# Designing a minibinder for 2-carboxy-D-arabinitol-1-phosphatase

The target, 2-carboxy-D-arabinitol-1-phosphatase from Pentapetalae: MISLSPPPLTSAILPHRHLLRPKSNRRRLWIQSSSNQHDQSTASTTSTTKRVVLVRHGQSTWNEAGRIQGSSDFSFLTKKGETQADISRQMLINDSFDICFASPLKRSKKTAEIIWGSRESEMIFDYELREIDLYSFQGLIKKEGKEKFGEAFRQWQEDPANFNIDGHYPVRELWSRGRSCWNGILAHESKSVLVVAHNAINQALVGTAIGLGAEYFRSLLQSNCGVSVLDFTPRADGGSPHVCLNRLNQTPNSPLAGGSSGGRKACKQIILVCHGQRDNEAANDQSMNMLGVIQSQKTAEFLLDLRVSSIVCSPNTASIETAGVISRVQEAAECLGVDNVPRYVKTKQIKELDVENVHHKSNKARSFILMLL

The starting 68-residue binder: MDRSVRLTVIDPASDDPPQVFDFDDDDFDPDGIENQPVIVLARGKLYKATIRFDDDDPDDIELTIEEL

Backbone model:
């Protein structure tokens, strides 16, 4: 019995408007709005979900400097990093956590302390939640790493799961350590857990929980103070818990935040938008319902802070309609007082045959993607 | 060519904040987004999104989406 890695599977999601917003504790409120009610069902249901909220620390001085941190402990939060952590505290203010596990590295410890605020419940600092060990890379800026290590640095860029430095495989070691961390977190009796740690270790925690191997390193990228949420539900047969990934790397940032105004390179923005709601998902190609139209209009208004240069949509009717709403609102920006010049949006429809990637599940056909530049 | 990229995922049917992937602040490899799949959570399902830039027109990108 080697690892915690239940075959996590999941299509991650339960109903929207879950815990991801302060006022969206609606499902938990109806279940847990009275302590009397939960006692009635304890012996007869046995199933209680454990929720784990993962947060990456705020911006550190070495994030700002572009310097490889790894497991070193020289950096600390910038003022921006402290502000990010306070925004996360506000976003999580209505979450009732039983316990916090955090990395003891200064940048993560401070982030955890800011988020925990005046809560009196226990905080545990666990060194195994430290960032990926990057050995001789630690302390270097990227240019120095390329110059000093050559092939190893190229391997780090192109094949990180097989990257070797100083005789170590940092990403493989990290995935193993992340899996082991789950043993402790899941063995604890708490039902609502905050975990504050780092980019790479949080990727490993998500990946190992849902059954993605080390080859997914960087595919699960975690932003500074990005929030991911996992629910672990015990199975009636006593096997490995069912794992649901409810949120992945969510921040309250505007789509326009950062990028070119952040003093770095110009940022290209790709916005992936699902189509508005339809009434009947079993039928073939259907228009959005009225709620879907309203949802699309609200999304289009949210996007007015961004100048959209092109829209690429899938060929289904609801996707074309959603793209049309976004395009029309963008082109009305001058009339709406948002912009002092007309906007022109190029719209292109993706050909069904040109975008077909291998799909293994039929229900993929209900999803629709817009790409904005 | 500037390849620093932000990917934002919005579900109009959801009141949740968007997922934001800001690759220009990635402390591991900010230039690695091309051919690097990103895991996206939308409508309760996981997708693998791969972004490629057109060599002839940098404003034209290929986005490949595959349910995981």
């Amino acid at each position: 019995m080697i690892s915690l890695s239940p075959p996590p599977l999941t299509s991650a999601i339960l109903p929207h408007r879950h815990l991801l917003r302060p006022k969206s504790n609606r499902r938990r409120l109806w279940i847990q709005s009275s302590s009397n009610q939960h006692d009635q069902s304890t012996a007869s249901t046995t199933s209680t979900t454990k929720r784990v909220v993962l947060v990456r620390h705020g911006q550190s001085t070495w994030n700002e400097a572009g310097r490889i941190q790894g497991s070193s402990d020289f950096s600390f939060l910038t003022k921006k990093g402290e502000t990010q952590a306070d925004i996360s505290r506000q976003m999580l203010i209505n979450d009732s956590f039983d316990i916090c596990f955090a990395s003891p590295l200064k940048r993560s410890k401070k982030t955890a302390e800011i988020i925990w605020g005046s809560r009196e419940s226990e905080m545990i600092f666990d060194y195994e939640l430290r960032e990926i060990d990057l050995y001789s890379f630690q302390g270097l800026i990227k240019k120095e790493g390329k110059e000093k290590f050559g092939e190893a640095f190229r391997q780090w860029q192109e094949d990180p799961a097989n990257f070797n430095i100083d005789g170590h495989y940092p990403v493989r070691e990290l995935w193993s350590r992340g899996r082991s961390c789950w043993n402790g977190i899941l063995a604890h009796e708490s039902k609502s857990v905050l975990v504050v740690a780092h980019n790479a270790i949080n990727q490993a925690l998500v990946g190992t929980a849902i059954g993605l191997g080390a080859e997914y390193f960087r595919s699960l990228l975690q932003s500074n103070c990005g929030v991911s949420v996992l629910d672990f539900t015990p199975r009636a047969d006593g096997g490995s818990p069912h794992v649901c990934l409810n949120r992945l790397n969510q921040t309250p940032n505007s789509p326009l935040a950062g990028g070119s105004s952040g003093g770095r390179k110009a940022c290209k923005q790709i916005i992936l938008v699902c189509h508005g709601q339809r009434d009947n998902e079993a039928a073939n190609d259907q228009s959005m319902n009225m709620l879907g139209v309203i949802q699309s209009q609200k999304t289009a208004e949210f996007l007015l802070d961004l100048r959209v240069s092109s829209i690429v949509c899938s060929p289904n009717t609801a996707s074309i309609e959603t793209a049309g709403v976004i395009s029309r609102v963008q082109e009305a920006a001058e009339c709406l007082g948002v912009d002092n010049v007309p906007r022109y949006v190029k719209t292109k429809q993706i050909k069904e045959l040109d975008v077909e990637n291998v799909h293994h599940k039929s229900n993929k056909a209900r999803s629709f993607i817009l790409m904005l530049l | 060519m500037d390849r620093s990229v932000r990917l934002t995922v919005i579900d109009p049917a959801s009141d949740d904040p968007p997922q934001v992937f800001d690759f220009d602040d990635d402390d591991f490899d900010p230039d690695g987004i091309e051919n690097q799949p990103v895991i996206v959570l939308a409508r309760g399902k996981l997708y693998k999104a791969t972004i490629r830039f057109d060599d002839d027109d940098p404003d034209d990108i290929e986005l490949t989406i595959e349910e995981l």

The binder's first strand pairs with the target strand running from Lys268 through Leu272. An acidic binder loop reaches a pocket lined by target Trp156 and Phe217, and the third strand lies against target Ser219 and Leu245 to Leu248. Substitutions are always in the binder, and residues numbered above 68 are always the target's.

All structures and outcomes here are computed, so real binding may differ. Each trial is compared with the working design, the best so far, and combines substitutions, so explanations are inferences.

## Trial 1: valine 20 to isoleucine, aspartate 24 to asparagine, phenylalanine 28 to isoleucine

Are these substitutions favourable or unfavourable for binding?

Prediction: favourable. All three enter the working design.

Binder Ile28 keeps the greasy contacts with Trp156 and Phe217, loses Ile132, and adds a backbone hydrogen bond to Arg218. Asp24 only grazed the target, whereas Asn24 hydrogen-bonds to Lys142. Ile20 adds backbone pairing with Asn249. As the binder shifts, its Asp26 takes over from Asp27 in engaging target Arg56 and Asn63.

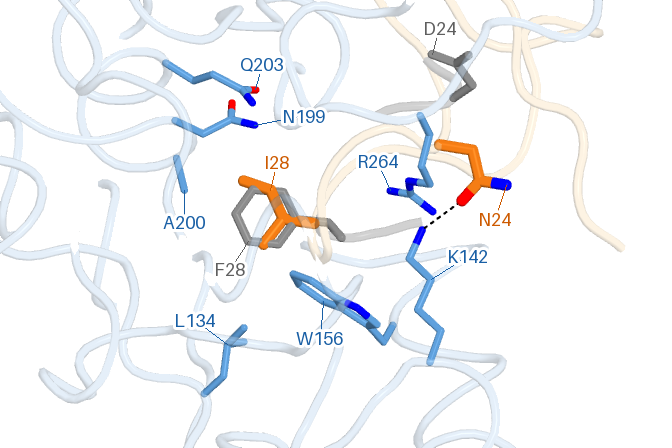
Phenylalanine 28 to isoleucine and aspartate 24 to asparagine near Lys142, Trp156 and Asn199, with old side chains gray, new ones orange and target residues blue. In every panel, a dashed line is a polar contact in that particular model; the description keeps to bonds found in a majority of the models.

## Trial 2: leucine 41 to asparagine, aspartate 57 to tyrosine, leucine 63 to tyrosine

Is this set an upgrade over the working design?

Prediction: no, a downgrade.

Binder Leu41 lay along Leu245 to Leu248; polar Asn41 offers only a hydrogen bond to the Leu245 backbone. Tyr57 forfeits a salt bridge with Lys348. Binder Tyr63 gains hydrophobic neighbours, including Ile270, apparently without compensating.

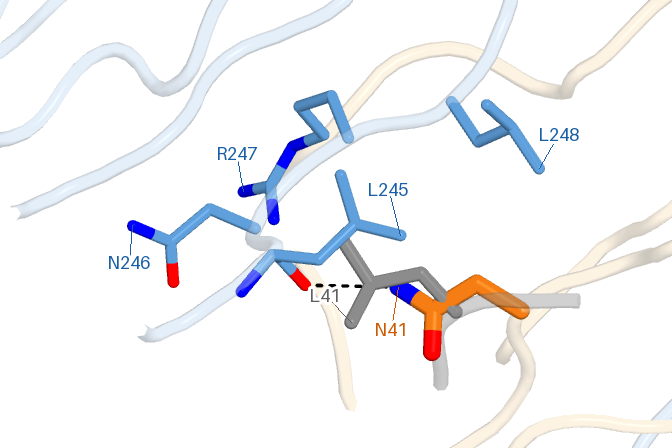
Leucine 41 to asparagine beside target Leu245 to Leu248.

## Trial 3: isoleucine 20 to arginine, aspartate 25 to histidine, glutamate 62 to lysine

Would this variant bind better or worse?

Prediction: worse than the working design.

Binder Arg20 keeps the backbone bond to Ser223 but loses Asn249. His25 abandons the aspartate's hydrogen bonds with Ser260 and Arg264. These losses probably outweigh Lys62's new contact with Glu356.

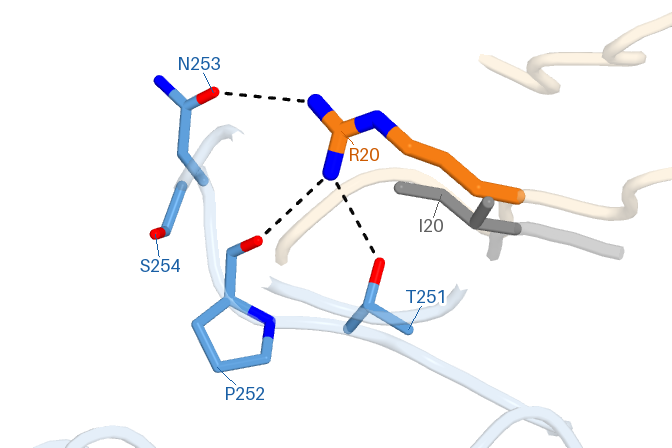
Isoleucine 20 to arginine near target Thr251 to Ser254.

## Trial 4: leucine 7 to tyrosine, proline 17 to glutamate, glutamate 62 to histidine

Briefly, what does this do to binding?

Prediction: it impairs it.

Binder Tyr7 still meets Ile270, Glu17 keeps the backbone bond to Gln250, and His62 gains pairing with Val358. These contacts do not explain the result, though elsewhere Thr8 loses Ile271 and Pro12 loses Thr299.

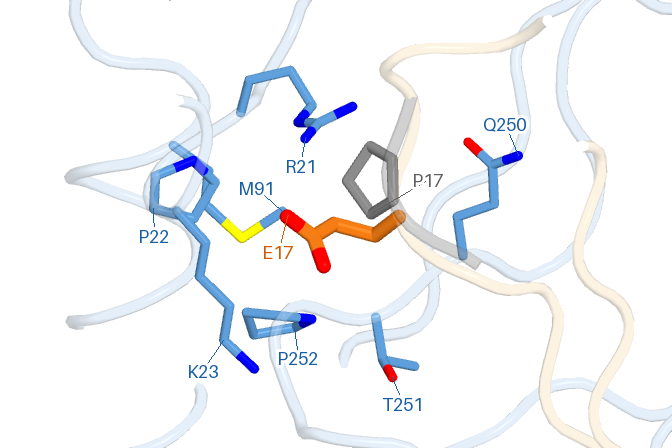
Proline 17 to glutamate near target Gln250, Thr251 and Pro252.

## Trial 5: methionine 1 to aspartate, aspartate 57 to tryptophan, leucine 68 to methionine

Are these changes favourable or unfavourable?

Prediction: unfavourable for binding.

Binder position 1 stays free, and Met68 trades Leu212 for Tyr216. Trp57, like tyrosine earlier, gives up the Lys348 salt bridge and finds no lasting partner, which may be the cost.

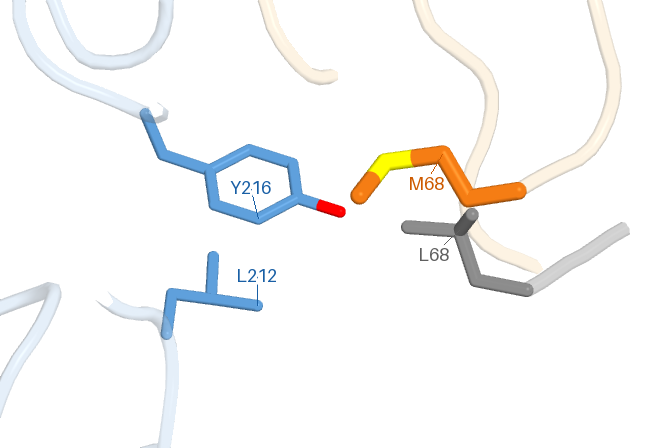
Leucine 68 to methionine beside target Leu212 and Tyr216.

## Trial 6: leucine 41 to isoleucine, tyrosine 47 to glutamine, glutamate 66 to leucine

Is this an upgrade for binding?

Prediction: no, a large downgrade.

Binder Ile41 retains only Leu245 from leucine's patch, suggesting that shape matters as well as hydrophobicity. Position 47 remains unengaged, and Leu66 meets Glu356. The binder moves, breaking its Asp26 salt bridge to target Arg56 and bringing its Arg43 near the like-charged Arg278.

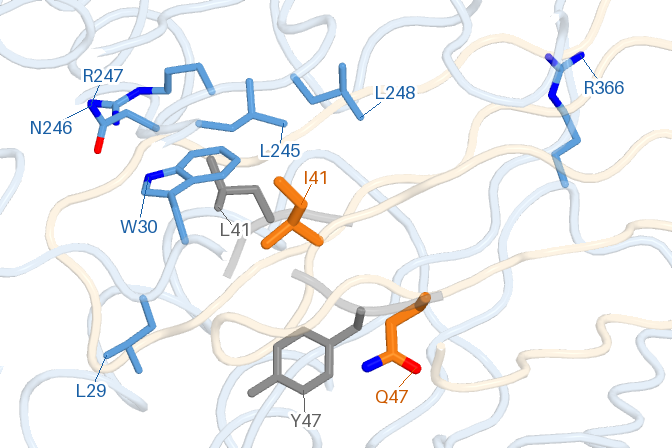
Leucine 41 to isoleucine and tyrosine 47 to glutamine, with target Leu245 to Leu248 and Arg366.

## Trial 7: leucine 7 to isoleucine, asparagine 24 to aspartate, isoleucine 28 to phenylalanine

Would binding be better or worse?

Prediction: worse.

Binder Ile7 adds Leu272 to its Ile270 contact, and Asp24 exchanges the Lys142 hydrogen bond for a salt bridge with Arg264. Phe28 occupies the same pocket but lacks the backbone bond to Arg218. This supports the earlier substitutions at 24 and 28 without separating them.

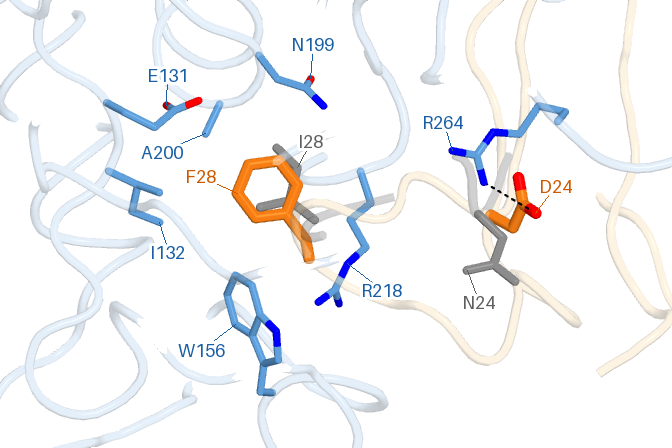
Isoleucine 28 to phenylalanine and asparagine 24 to aspartate, with target Trp156, Arg218 and Arg264.

## Trial 8: glutamine 19 to lysine, phenylalanine 21 to tryptophan, proline 30 to lysine

In short, what happens to binding?

Prediction: it weakens.

Binder position 19 remains peripheral, and Trp21 meets the same Leu221 and Asn249 as phenylalanine. Lys30 gains a salt bridge with Glu158 but gives up proline's contacts with Arg218 and Leu221. Asn24 also loses Lys142, so proline's rigidity may help position this loop.

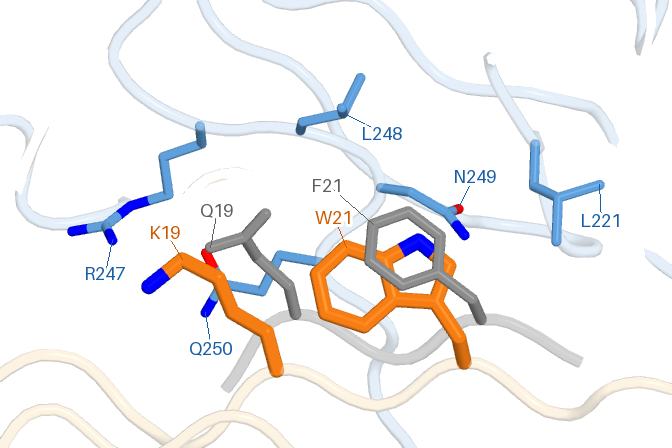
Phenylalanine 21 to tryptophan and glutamine 19 to lysine near target Leu221, Arg247 and Asn249.

## Trial 9: serine 4 to glycine, glutamine 19 to asparagine, asparagine 24 to glutamate

Is this combination favourable or unfavourable for binding?

Prediction: unfavourable.

Binder Gly4 pairs with Lys268 but no longer Cys267, perhaps because glycine loosens the strand's entrance. Asn19 scarcely reaches the target. Glu24 turns from Lys142 to Arg264, as aspartate did.

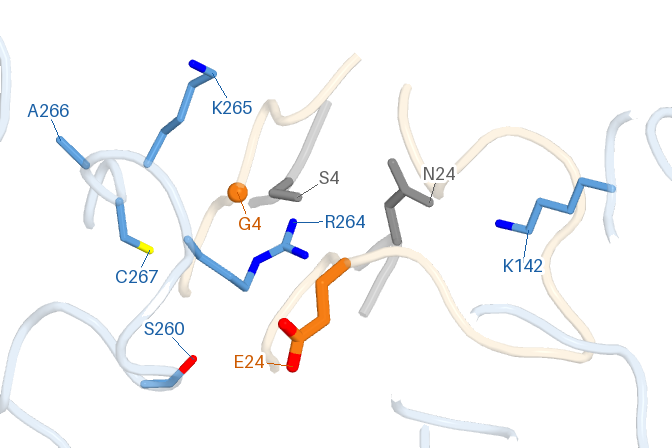
Serine 4 to glycine and asparagine 24 to glutamate, with target Lys142, Arg264 and Cys267.

## Trial 10: threonine 8 to isoleucine, aspartate 16 to leucine, aspartate 60 to glutamate

Do these substitutions upgrade binding?

Prediction: yes. All three join the working design.

Binder Ile8 loses Leu256 but preserves the strand pairing and sets a wholly nonpolar side chain against Ile271, a plausible match. Leu16 surrenders a salt bridge with Arg247, yet lies against both Arg247 and Gln250. The longer Glu60 reaches Lys361. The binder also resettles, so no single change earns the credit.

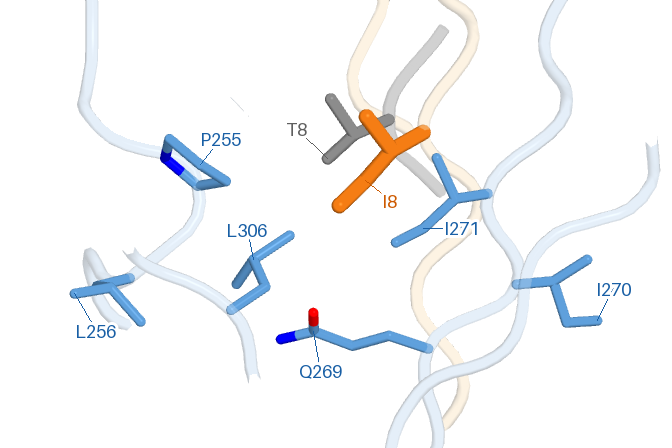
Threonine 8 to isoleucine among target Pro255, Leu256 and Ile271.

## Trial 11: isoleucine 8 to histidine, isoleucine 39 to serine, glutamate 67 to aspartate

Would this variant bind better or worse than the working design?

Prediction: worse.

Binder His8 keeps its contacts and adds a hydrogen bond to Gln269, while Asp67 only brushes Val355. The likelier cost is Ser39, which still bonds to Ser219 but cannot replace isoleucine's bulk against Tyr216, Leu220 and Leu248.

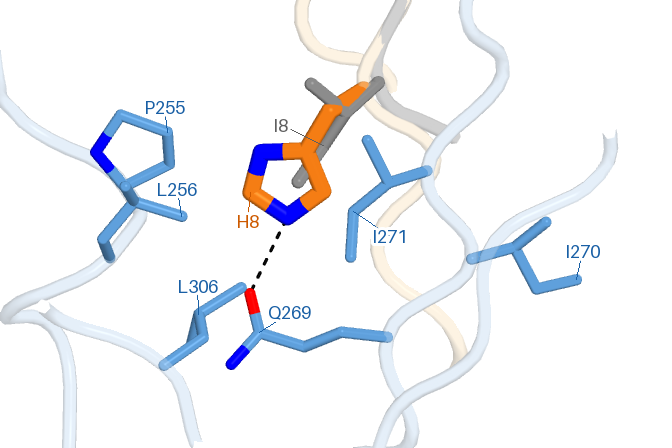
Isoleucine 8 to histidine near target Gln269 and Ile271.

## Trial 12: isoleucine 20 to valine, isoleucine 28 to phenylalanine, leucine 63 to valine

Briefly, what is the effect on binding?

Prediction: it suffers.

This time binder Phe28 leaves the Trp156 pocket for Leu221, hinting that the ring is a less dependable fit. Val20 loses Thr251. Binder Val63 gains Ile270 but drops its backbone pairing with Val358.

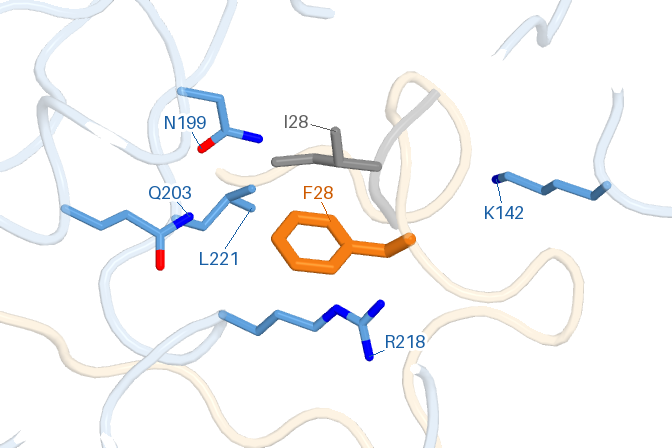
Isoleucine 28 to phenylalanine, with the old binder overlaid on the new pose, near target Asn199, Arg218 and Leu221.

## Trial 13: alanine 13 to glutamate, isoleucine 20 to valine, valine 38 to isoleucine

Is this set favourable or unfavourable?

Prediction: unfavourable for binding.

Binder Glu13 reaches Gln277 and Gln295, and Ile38 keeps Leu221. Val20 retains Pro255 but loses its backbone bonds to Ser223, Asn249 and Thr251. Isoleucine's extra carbon may help seat this strand.

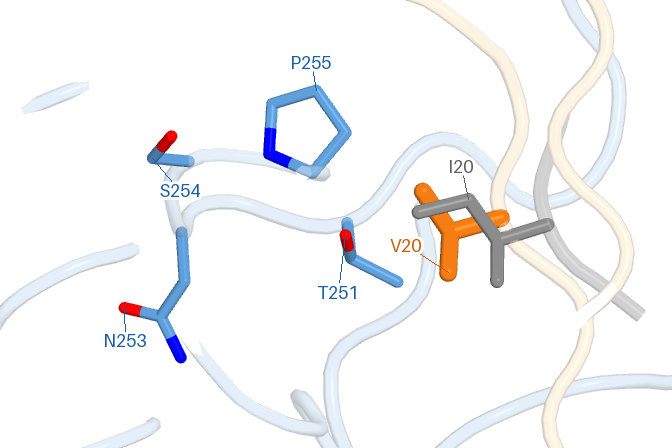
Isoleucine 20 to valine beside target Thr251 and Pro255.

## Trial 14: proline 12 to threonine, aspartate 25 to glutamate, tyrosine 47 to serine

Is this an upgrade over the working design?

Prediction: no, binding is downgraded.

Binder Thr12 gains hydrogen bonds to Cys274 and Thr299, but Ser47 loses tyrosine's contact with Leu373. Glu25, despite keeping the charge, loses the Arg264 salt bridge and the bonds to Ser260 and Ser261. Aspartate's shorter reach seems to suit that loop.

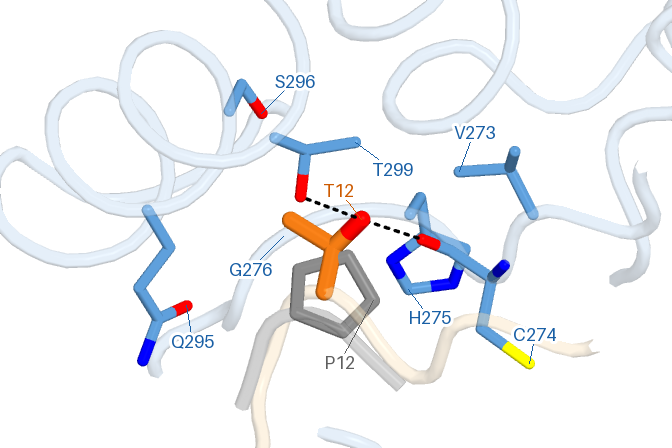
Proline 12 to threonine near target Cys274, Gln295 and Thr299.

## Trial 15: alanine 13 to valine, leucine 41 to glutamate, arginine 43 to histidine

Would this design bind better or worse?

Prediction: worse.

Binder Val13 gains contacts around Gln277. His43 stays by Cys274 and His275 but loses arginine's bonds to Leu373 and the His275 side chain. Glu41 only skims Leu248, again suggesting that this patch suits leucine.

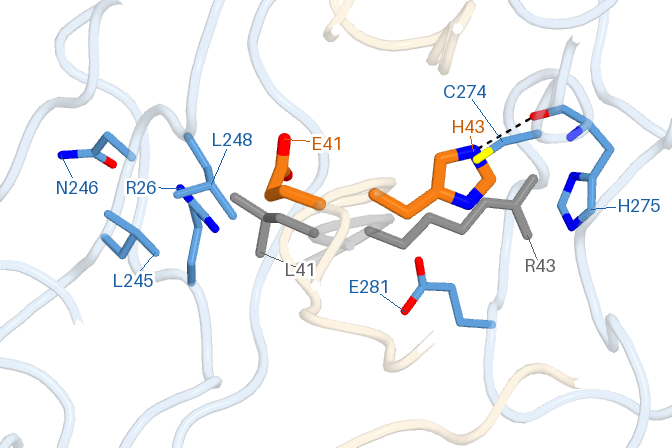
Arginine 43 to histidine and leucine 41 to glutamate, with target Leu248, Cys274 and His275.

## What this target wants

The best design carries the substitutions from trials 1 and 10, has a confidently modelled interface, and is predicted to bind better than the start.

Its sequence: MDRSVRLIVIDPASDLPPQIFDFNDDDIDPDGIENQPVIVLARGKLYKATIRFDDDDPDEIELTIEEL

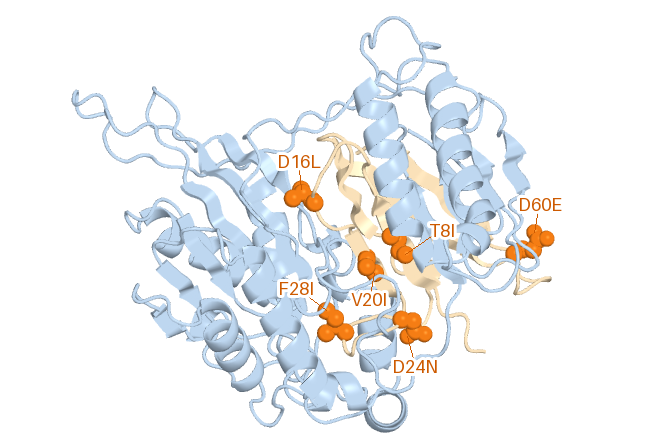
The whole final complex, with the target pale blue, the binder pale orange and side chains that differ from the start as orange spheres.

The predictions favour a binder strand from positions 4 to 10 paired with target Lys268 to Cys274, with nonpolar side chains against Ile270, Ile271 and Leu272. They favour aliphatic anchors elsewhere: Ile20 by Pro255, Ile28 in the Trp156 pocket, Ile39 against Tyr216 and Leu220, and Leu41 along Asn246 to Leu248.

Among the binder's polar residues, they favour Asn24 toward Lys142, Asp25 toward Arg264, Asp26 toward target Arg56, and Arg43 toward His275.

They disfavour shrinking the anchors or making them polar, an aromatic ring at 28, and assuming that leucine and isoleucine, or aspartate and glutamate, are interchangeable. Because the substitutions come in groups, each preference remains an inference.